# Side-chain requirements for a minibinder against ribosomal protein uL18

A binder at this site on the large ribosomal subunit protein uL18 of Anaeromyxobacter dehalogenans faced a problem of mixed chemistry. The target's strands exposed tyrosine rings among polar and charged groups, with arginine-rich helical surface nearby. Covering such a surface displaces water, so the polar groups that become buried need new partners.

Target sequence: MAKHVTTREKRRARIRRKISGTELRPRLTIYKSLKHMYAQLVDDVAGKTLVSVATTSKALKGELGDEDKTGAAKKVGEALAKAAKAKGIEQVVFDRNGFDYHGRVEAVAAAAREAGLKF

Starting sequence of the helical, 87-residue minibinder: SEEREEINALLIMNIYNRLARLAPGNDDALSKVIEKNFKEEDSGDKEEFLKEVRKIYEKDEGKKEGEKKLKESKEVVDDYFKALKAQ

Predicted starting complex, target first:
Amino acid sequence: MAKHVTTREKRRARIRRKISGTELRPRLTIYKSLKHMYAQLVDDVAGKTLVSVATTSKALKGELGDEDKTGAAKKVGEALAKAAKAKGIEQVVFDRNGFDYHGRVEAVAAAAREAGLKF
Amino acid sequence: SEEREEINALLIMNIYNRLARLAPGNDDALSKVIEKNFKEEDSGDKEEFLKEVRKIYEKDEGKKEGEKKLKESKEVVDDYFKALKAQ
Repeated sequence: MAKHVTTREKRRARIRRKISGTELRPRLTIYKSLKHMYAQLVDDVAGKTLVSVATTSKALKGELGDEDKTGAAKKVGEALAKAAKAKGIEQVVFDRNGFDYHGRVEAVAAAAREAGLKF
Repeated sequence: SEEREEINALLIMNIYNRLARLAPGNDDALSKVIEKNFKEEDSGDKEEFLKEVRKIYEKDEGKKEGEKKLKESKEVVDDYFKALKAQ
């Protein structure tokens, strides 16, 4: 398949959607380092982080024993969704924060969806 | 250390979140600026970071609202580098 930008891809780039979270539909944003995965639910209207989960979190450290990086990312997504649901949050807007959507990033998103978050 | 890595990651997430609010619709550009300046295990150069942030606002030059948002973005960057030095 030839690698060039189609007319549809050019149009989508010009109409790039604004990603903004609210209290009822917060922005799920991520950050990954070589060793760890971080995820937050952010209310951009109030300027507040509603949920923050990471592989460094005390709540998760005991559950990450022999998990590889992808398995640990899944645990982050599950914990994020669980905390979100405890706050009555069912929908989010996904913000990949410049990271490609595969590997650990995809694992977080898939686990969060499997645990019941809509996005 | 692991604690320092966590602190740095949360600071990076904080500056991304704050800048994204000030310059909505510029998410990919902001992510690239932050990635360029922080993924190389140095805190980056404050002046180079400010130069890149100013580029995001070039289309708003001369506009009152854009100049205000640029000033606020510069304060966010300043706060971040102060937090890094306090570590």

Nothing was measured in the laboratory: every structure was predicted, and every effect was judged from the computed interface. Each mutant was made from and compared with the current lead, initially the starting design.

## E2->I and M13->Q

With E2->I and M13->Q, predicted binding went down sharply. In the binder's first helix, E2 had hydrogen-bonded to target H36 and formed a salt bridge with K61, while M13 had rested against target T29, I30, Y31, Y38 and Q40. Isoleucine removed a charge, and glutamine replaced a hydrophobic chain with an amide. Either could explain why the mutant had no reliable placement, and neither swap was kept.

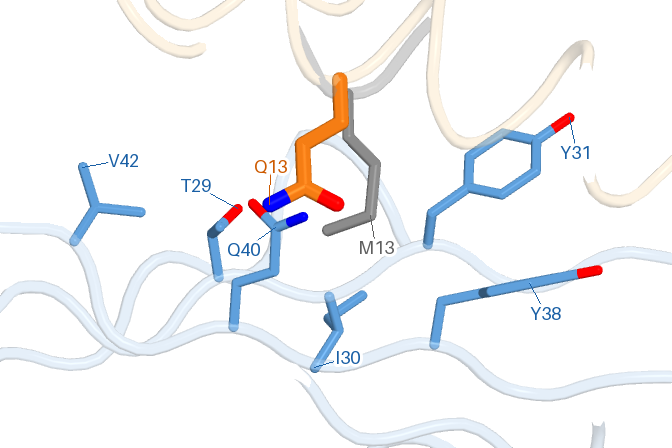
M13->Q laid onto the earlier pose, with the old side chain gray, the new one orange and target residues, including Y31, Y38 and Q40, blue. Throughout, dashed lines are the polar contacts of just the one model drawn; the description keeps to bonds found in a majority of the models.

## N17->Y and G25->L

The binder carrying N17->Y and G25->L was predicted to underperform the current lead by far. Binder N17, in the first helix, had hydrogen-bonded to target R27 and Q40, whereas loop residue G25 had only grazed target K18. The mutant's position was uncertain. Tyrosine may have crowded a polar site, or leucine may have restricted the loop.

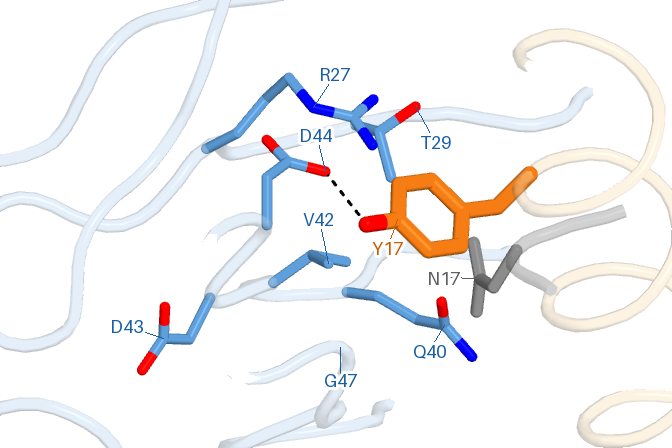
N17->Y among target residues including R27, Q40 and D44.

## Y16->S and D27->W

Following Y16->S and D27->W, the binder was expected to bind much more weakly. Its first-helix Y16 had lain against target D95 and N97, hydrogen-bonding to D95, and its second-helix D27 had hydrogen-bonded to the backbone of target I19. Serine lacked tyrosine's reach and tryptophan added considerable bulk, but the paired swaps gave no dependable complex and their effects could not be separated.

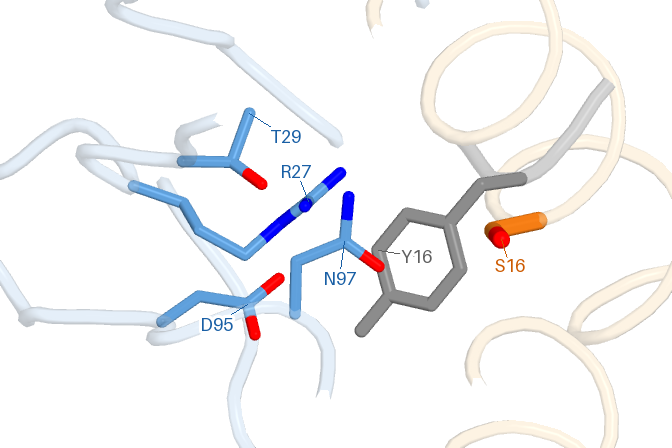
Y16->S laid onto the earlier pose near target R27, T29, D95 and N97.

## E6->L and K39->I

The computed affinity of the E6->L, K39->I mutant came out far behind the current lead. Binder E6, in the first helix, had touched target Y38 and T56 and hydrogen-bonded to the latter, which a leucine side chain cannot do. Binder K39 sat in a loop without a lasting target contact. The loss of a defined binding mode could have arisen at either position.

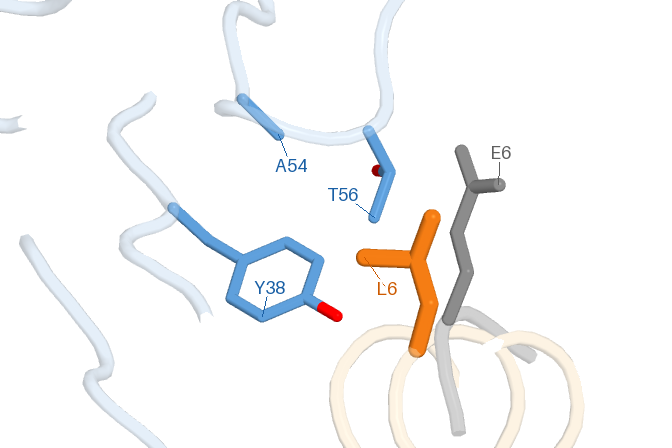
E6->L laid onto the earlier pose beside target Y38, A54 and T56.

## M13->K

Once edited by M13->K, the binder was predicted to bind far less strongly. This single swap isolated the methionine nestled against target Y31, Y38 and their strand neighbours, and it left no credible pose. Lysine is similarly long and flexible, so the likely cost was burying its charged tip where a nonpolar side chain had fitted.

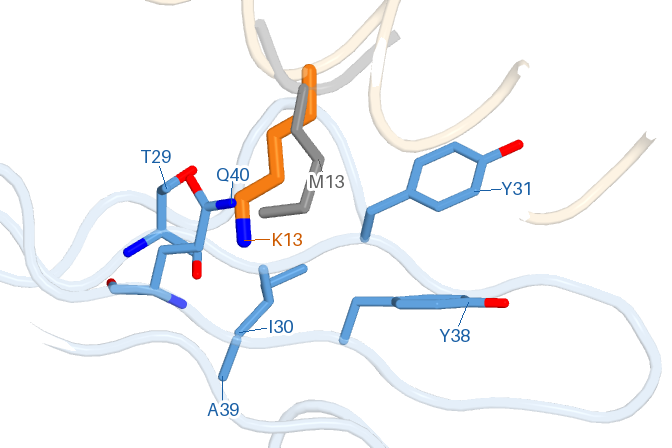
M13->K laid onto the earlier pose among target residues including T29, Y31 and Y38.

## E2->P and A9->S

For E2->P with A9->S, modelled affinity was greatly diminished. Binder A9, in the first helix, had set its methyl group against target Y31 and Y38, where a serine hydroxyl might lack a partner. Proline could not reproduce the polar links from binder E2 to target H36 and K61. Either change may have unsettled the complex, and the starting design remained the current lead.

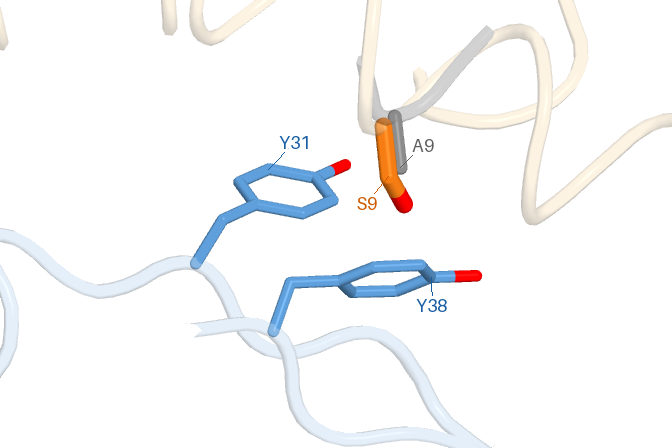
A9->S laid onto the earlier pose beside target Y31 and Y38.

## F38->L

With F38->L, predicted binding went up markedly, and this mutant became the current lead. Neither side chain at binder position 38, in the second helix, made persistent contact with the target. Elsewhere, binder R21 gained a hydrogen bond to the backbone of target D44. The smaller leucine may have adjusted how the binder's helices sat together, but the contacts did not explain so large a gain.

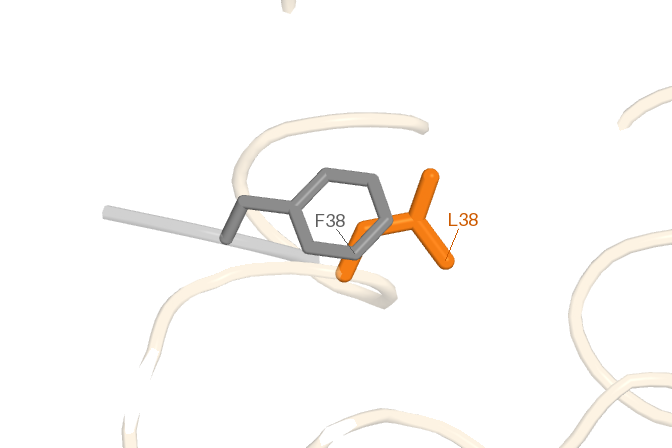
F38->L in the binder, with no target residue close enough to be drawn.

## E6->R

The binder carrying E6->R roughly matched the current lead in predicted binding. Arginine still touched target T56 but lost glutamate's hydrogen bond to it and the contact with target Y38. Meanwhile, binder E5 gained hydrogen bonds to target S33 and Y38 and settled against H36. These changes may have offset each other, and the current lead retained E6.

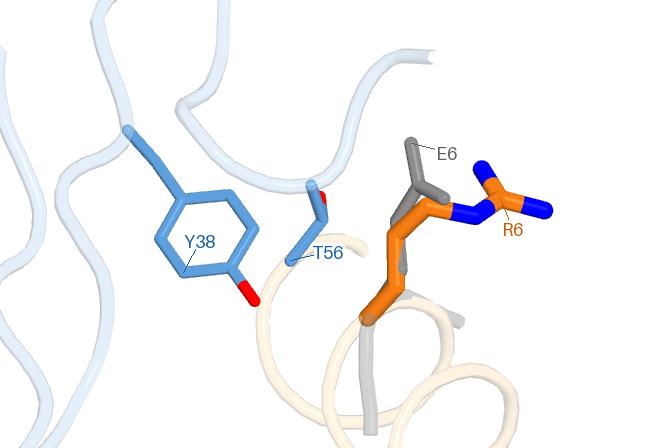
E6->R beside target Y38 and T56.

## E5->L

Following E5->L, the binder was computed to bind much more weakly. In the current lead, first-helix E5 had only brushed target H36 and Y38, so its contacts did not account for the mutant's poorly defined pose. The hydrogen bonds it formed in the preceding mutant suggested, however, that a carboxylate suited this polar patch better than a hydrocarbon.

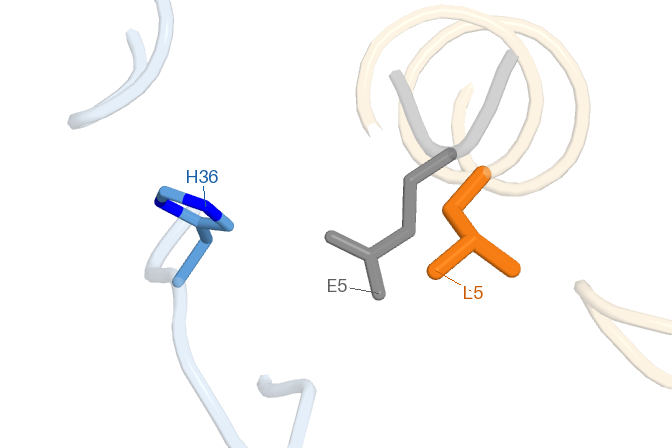
E5->L laid onto the earlier pose beside target H36.

## E6->R and K39->E

The predicted affinity of the E6->R, K39->E mutant came out far behind the current lead, and no trustworthy complex emerged. Because E6->R alone had been tolerated, the comparison implicated K39->E, at least alongside R6. Binder K39 had no stable target partner, so reversing its charge presumably acted indirectly, perhaps by adding repulsion to an already acidic stretch of the binder.

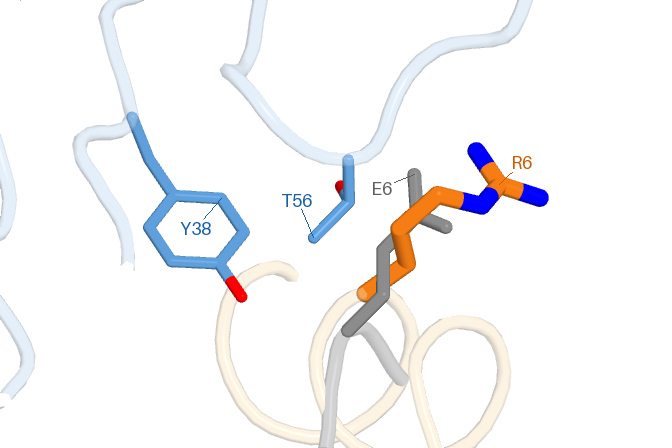
E6->R from the double mutant, laid onto the earlier pose beside target Y38 and T56.

## A9->D and N17->K

Once edited by A9->D and N17->K, the binder was expected to bind far less strongly. Its placement was unresolved, but in the earlier pose aspartate would have pressed a charge against target Y31 and Y38. Lysine would have replaced the amide bonded to target R27 and Q40 with a positive group near that arginine. Either mismatch might have sufficed.

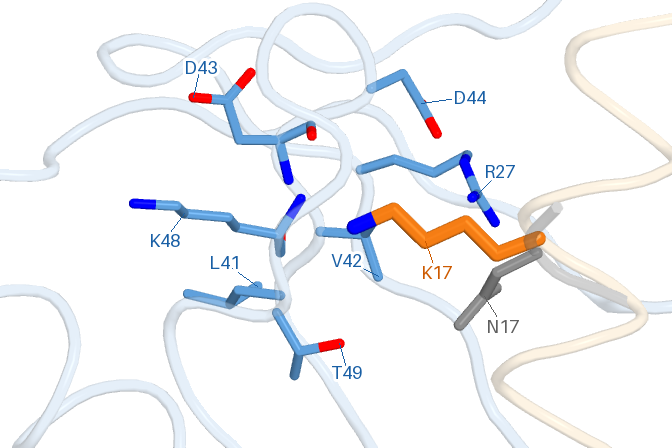
N17->K laid onto the earlier pose near target residues including R27, V42 and D44.

## N17->Y

For N17->Y alone, modelled affinity was greatly diminished relative to the current lead. The swap thus needed no accompanying loop change to leave the pose uncertain. Asparagine's compact amide can both accept and donate hydrogen bonds, which suited target R27 and Q40, and a large aromatic ring probably could not preserve that geometry.

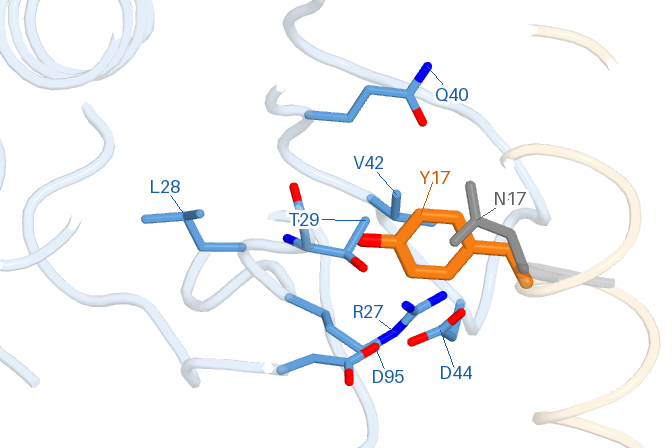
N17->Y laid onto the earlier pose near target residues including R27, T29 and Q40.

## E6->R and D27->G

With E6->R and D27->G, predicted binding went up, and both swaps joined F38->L in the current lead. Binder R6 kept a hydrogen bond to target T56 and lay against T56 and S57, leaving Y38. Binder E5 again hydrogen-bonded to target S33 and Y38 and touched H36.

In the preceding lead, binder D27 had sat near the like charge of target D95, whereas glycine made no sustained contact. Since E6->R alone had been about neutral, relief of that repulsion was a plausible explanation. D27->G was never tested alone, however, and may have depended on its partner.

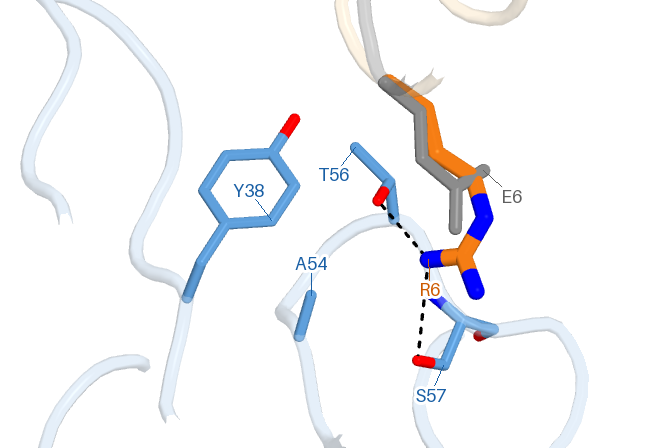
E6->R beside target Y38, A54, T56 and S57.

## E2->S and D28->Y

The binder carrying E2->S and D28->Y was predicted to fall far short of the current lead. Each swap removed an acid from a salt bridge: binder E2 had paired with target K61, and second-helix D28 with target R96. Lost charge complementarity could explain the absence of a convincing pose, although neither swap could be singled out.

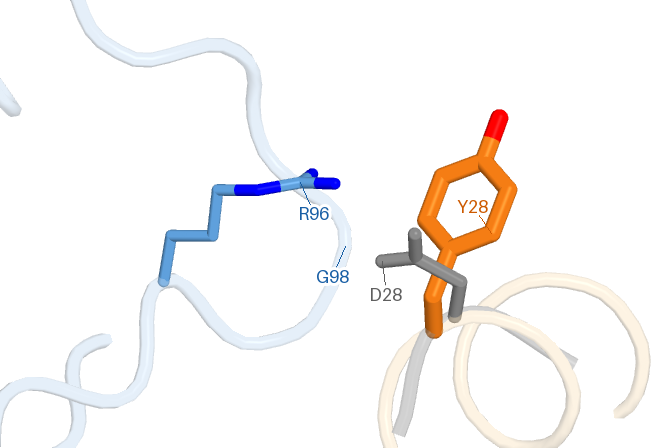
D28->Y laid onto the earlier pose near target R96 and G98.

## E5->W and R6->D

Following E5->W and R6->D, modelled binding was much weaker, with no settled position on the target. Tryptophan was unlikely to reproduce the hydrogen bonds from binder E5 to target S33 and Y38, and aspartate was perhaps too short to follow binder R6 along target T56 and S57. The result agreed with that of E5->L without isolating either swap.

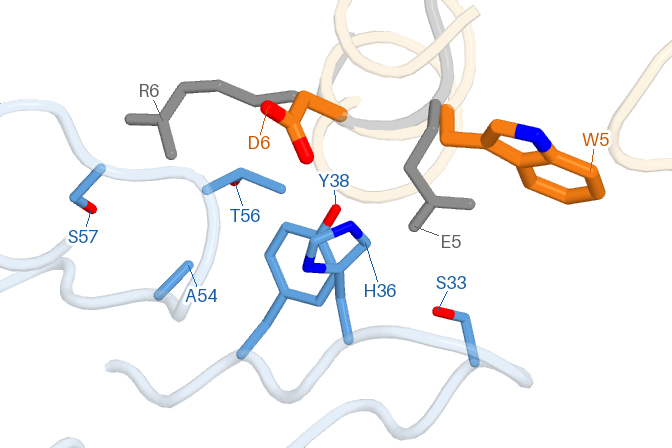
E5->W and R6->D laid onto the earlier pose near target residues including S33, H36, Y38 and T56.

## L10->F

The computed affinity of the L10->F mutant came out far behind the current lead. First-helix L10 had made only glancing contact with target Y38, Q40 and S52, yet the mutant could not be placed reliably. Light contact need not mean spare room, and the rigid ring may have obstructed the helix's approach or disturbed the binder's own packing.

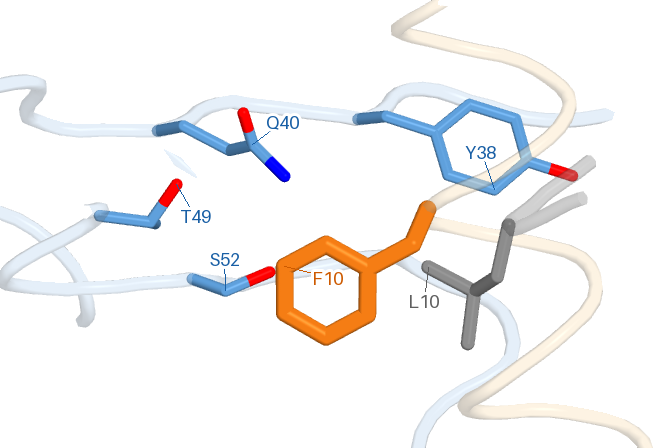
L10->F near target Y38, Q40, T49 and S52.

## R21->K

Once edited by R21->K, the binder was predicted to bind far less strongly. First-helix R21 had hydrogen-bonded to the backbone of target D44 and V45 and rested against D44 and G47. Lysine preserved the charge but not a well-defined complex, suggesting that this target loop called for the reach and spread of hydrogen-bond donors that arginine provides.

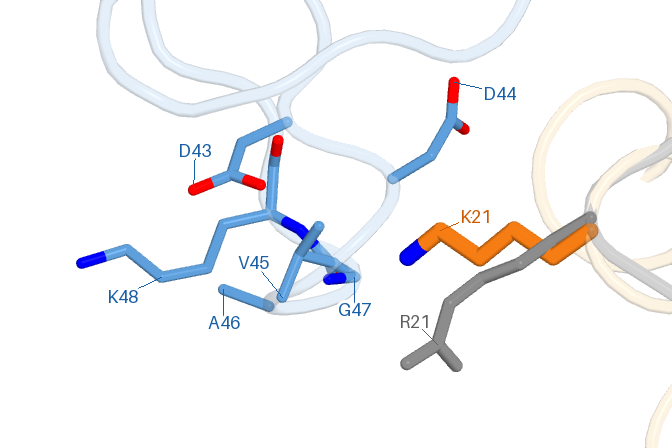
R21->K laid onto the earlier pose beside target residues D43 to K48.

## The resulting design and the target's preferences

The best design overall carried E6->R, D27->G and F38->L, and its predicted binding was far better than that of the start.

Final sequence: SEERERINALLIMNIYNRLARLAPGNGDALSKVIEKNLKEEDSGDKEEFLKEVRKIYEKDEGKKEGEKKLKESKEVVDDYFKALKAQ

Its confidently modelled interface also included the binder's third helix. There, the backbones of K59 and D60 hydrogen-bonded to target R8 and R12, respectively. Binder D60 formed salt bridges with target R12 and R16, and binder E61 with R16. No swap tested these binder positions.

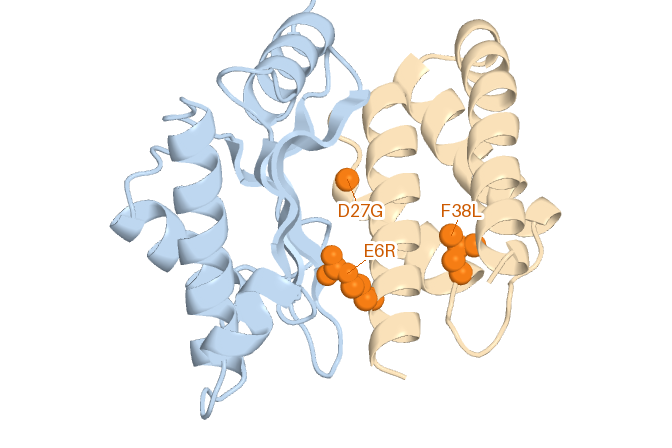
The final complex, with the target pale blue, the binder pale orange and side chains that differ from the start as orange spheres.

The predictions favored a first helix with a nonpolar centre: a small A9, with I12 and M13, over the target surface around Y31 and Y38. Around it they favored closely matched polar groups, namely binder E5 toward target S33 and Y38, the compact amide of N17 toward target R27 and Q40, and arginine at position 21 toward the target loop at D44. Binder position 6 accepted glutamate or arginine beside target T56. Binder E2, Y16 and D28 paired with target K61, D95 and R96, respectively, although each was changed only in double mutants.

Beyond direct contacts, the predictions favored leucine at binder position 38 and, alongside R6, glycine in place of the acid at 27. They disfavored lysine at 13 or 21, added aromatic bulk at 10 or 17, a hydrophobic residue at 5 and, at least with R6, an acid at 39.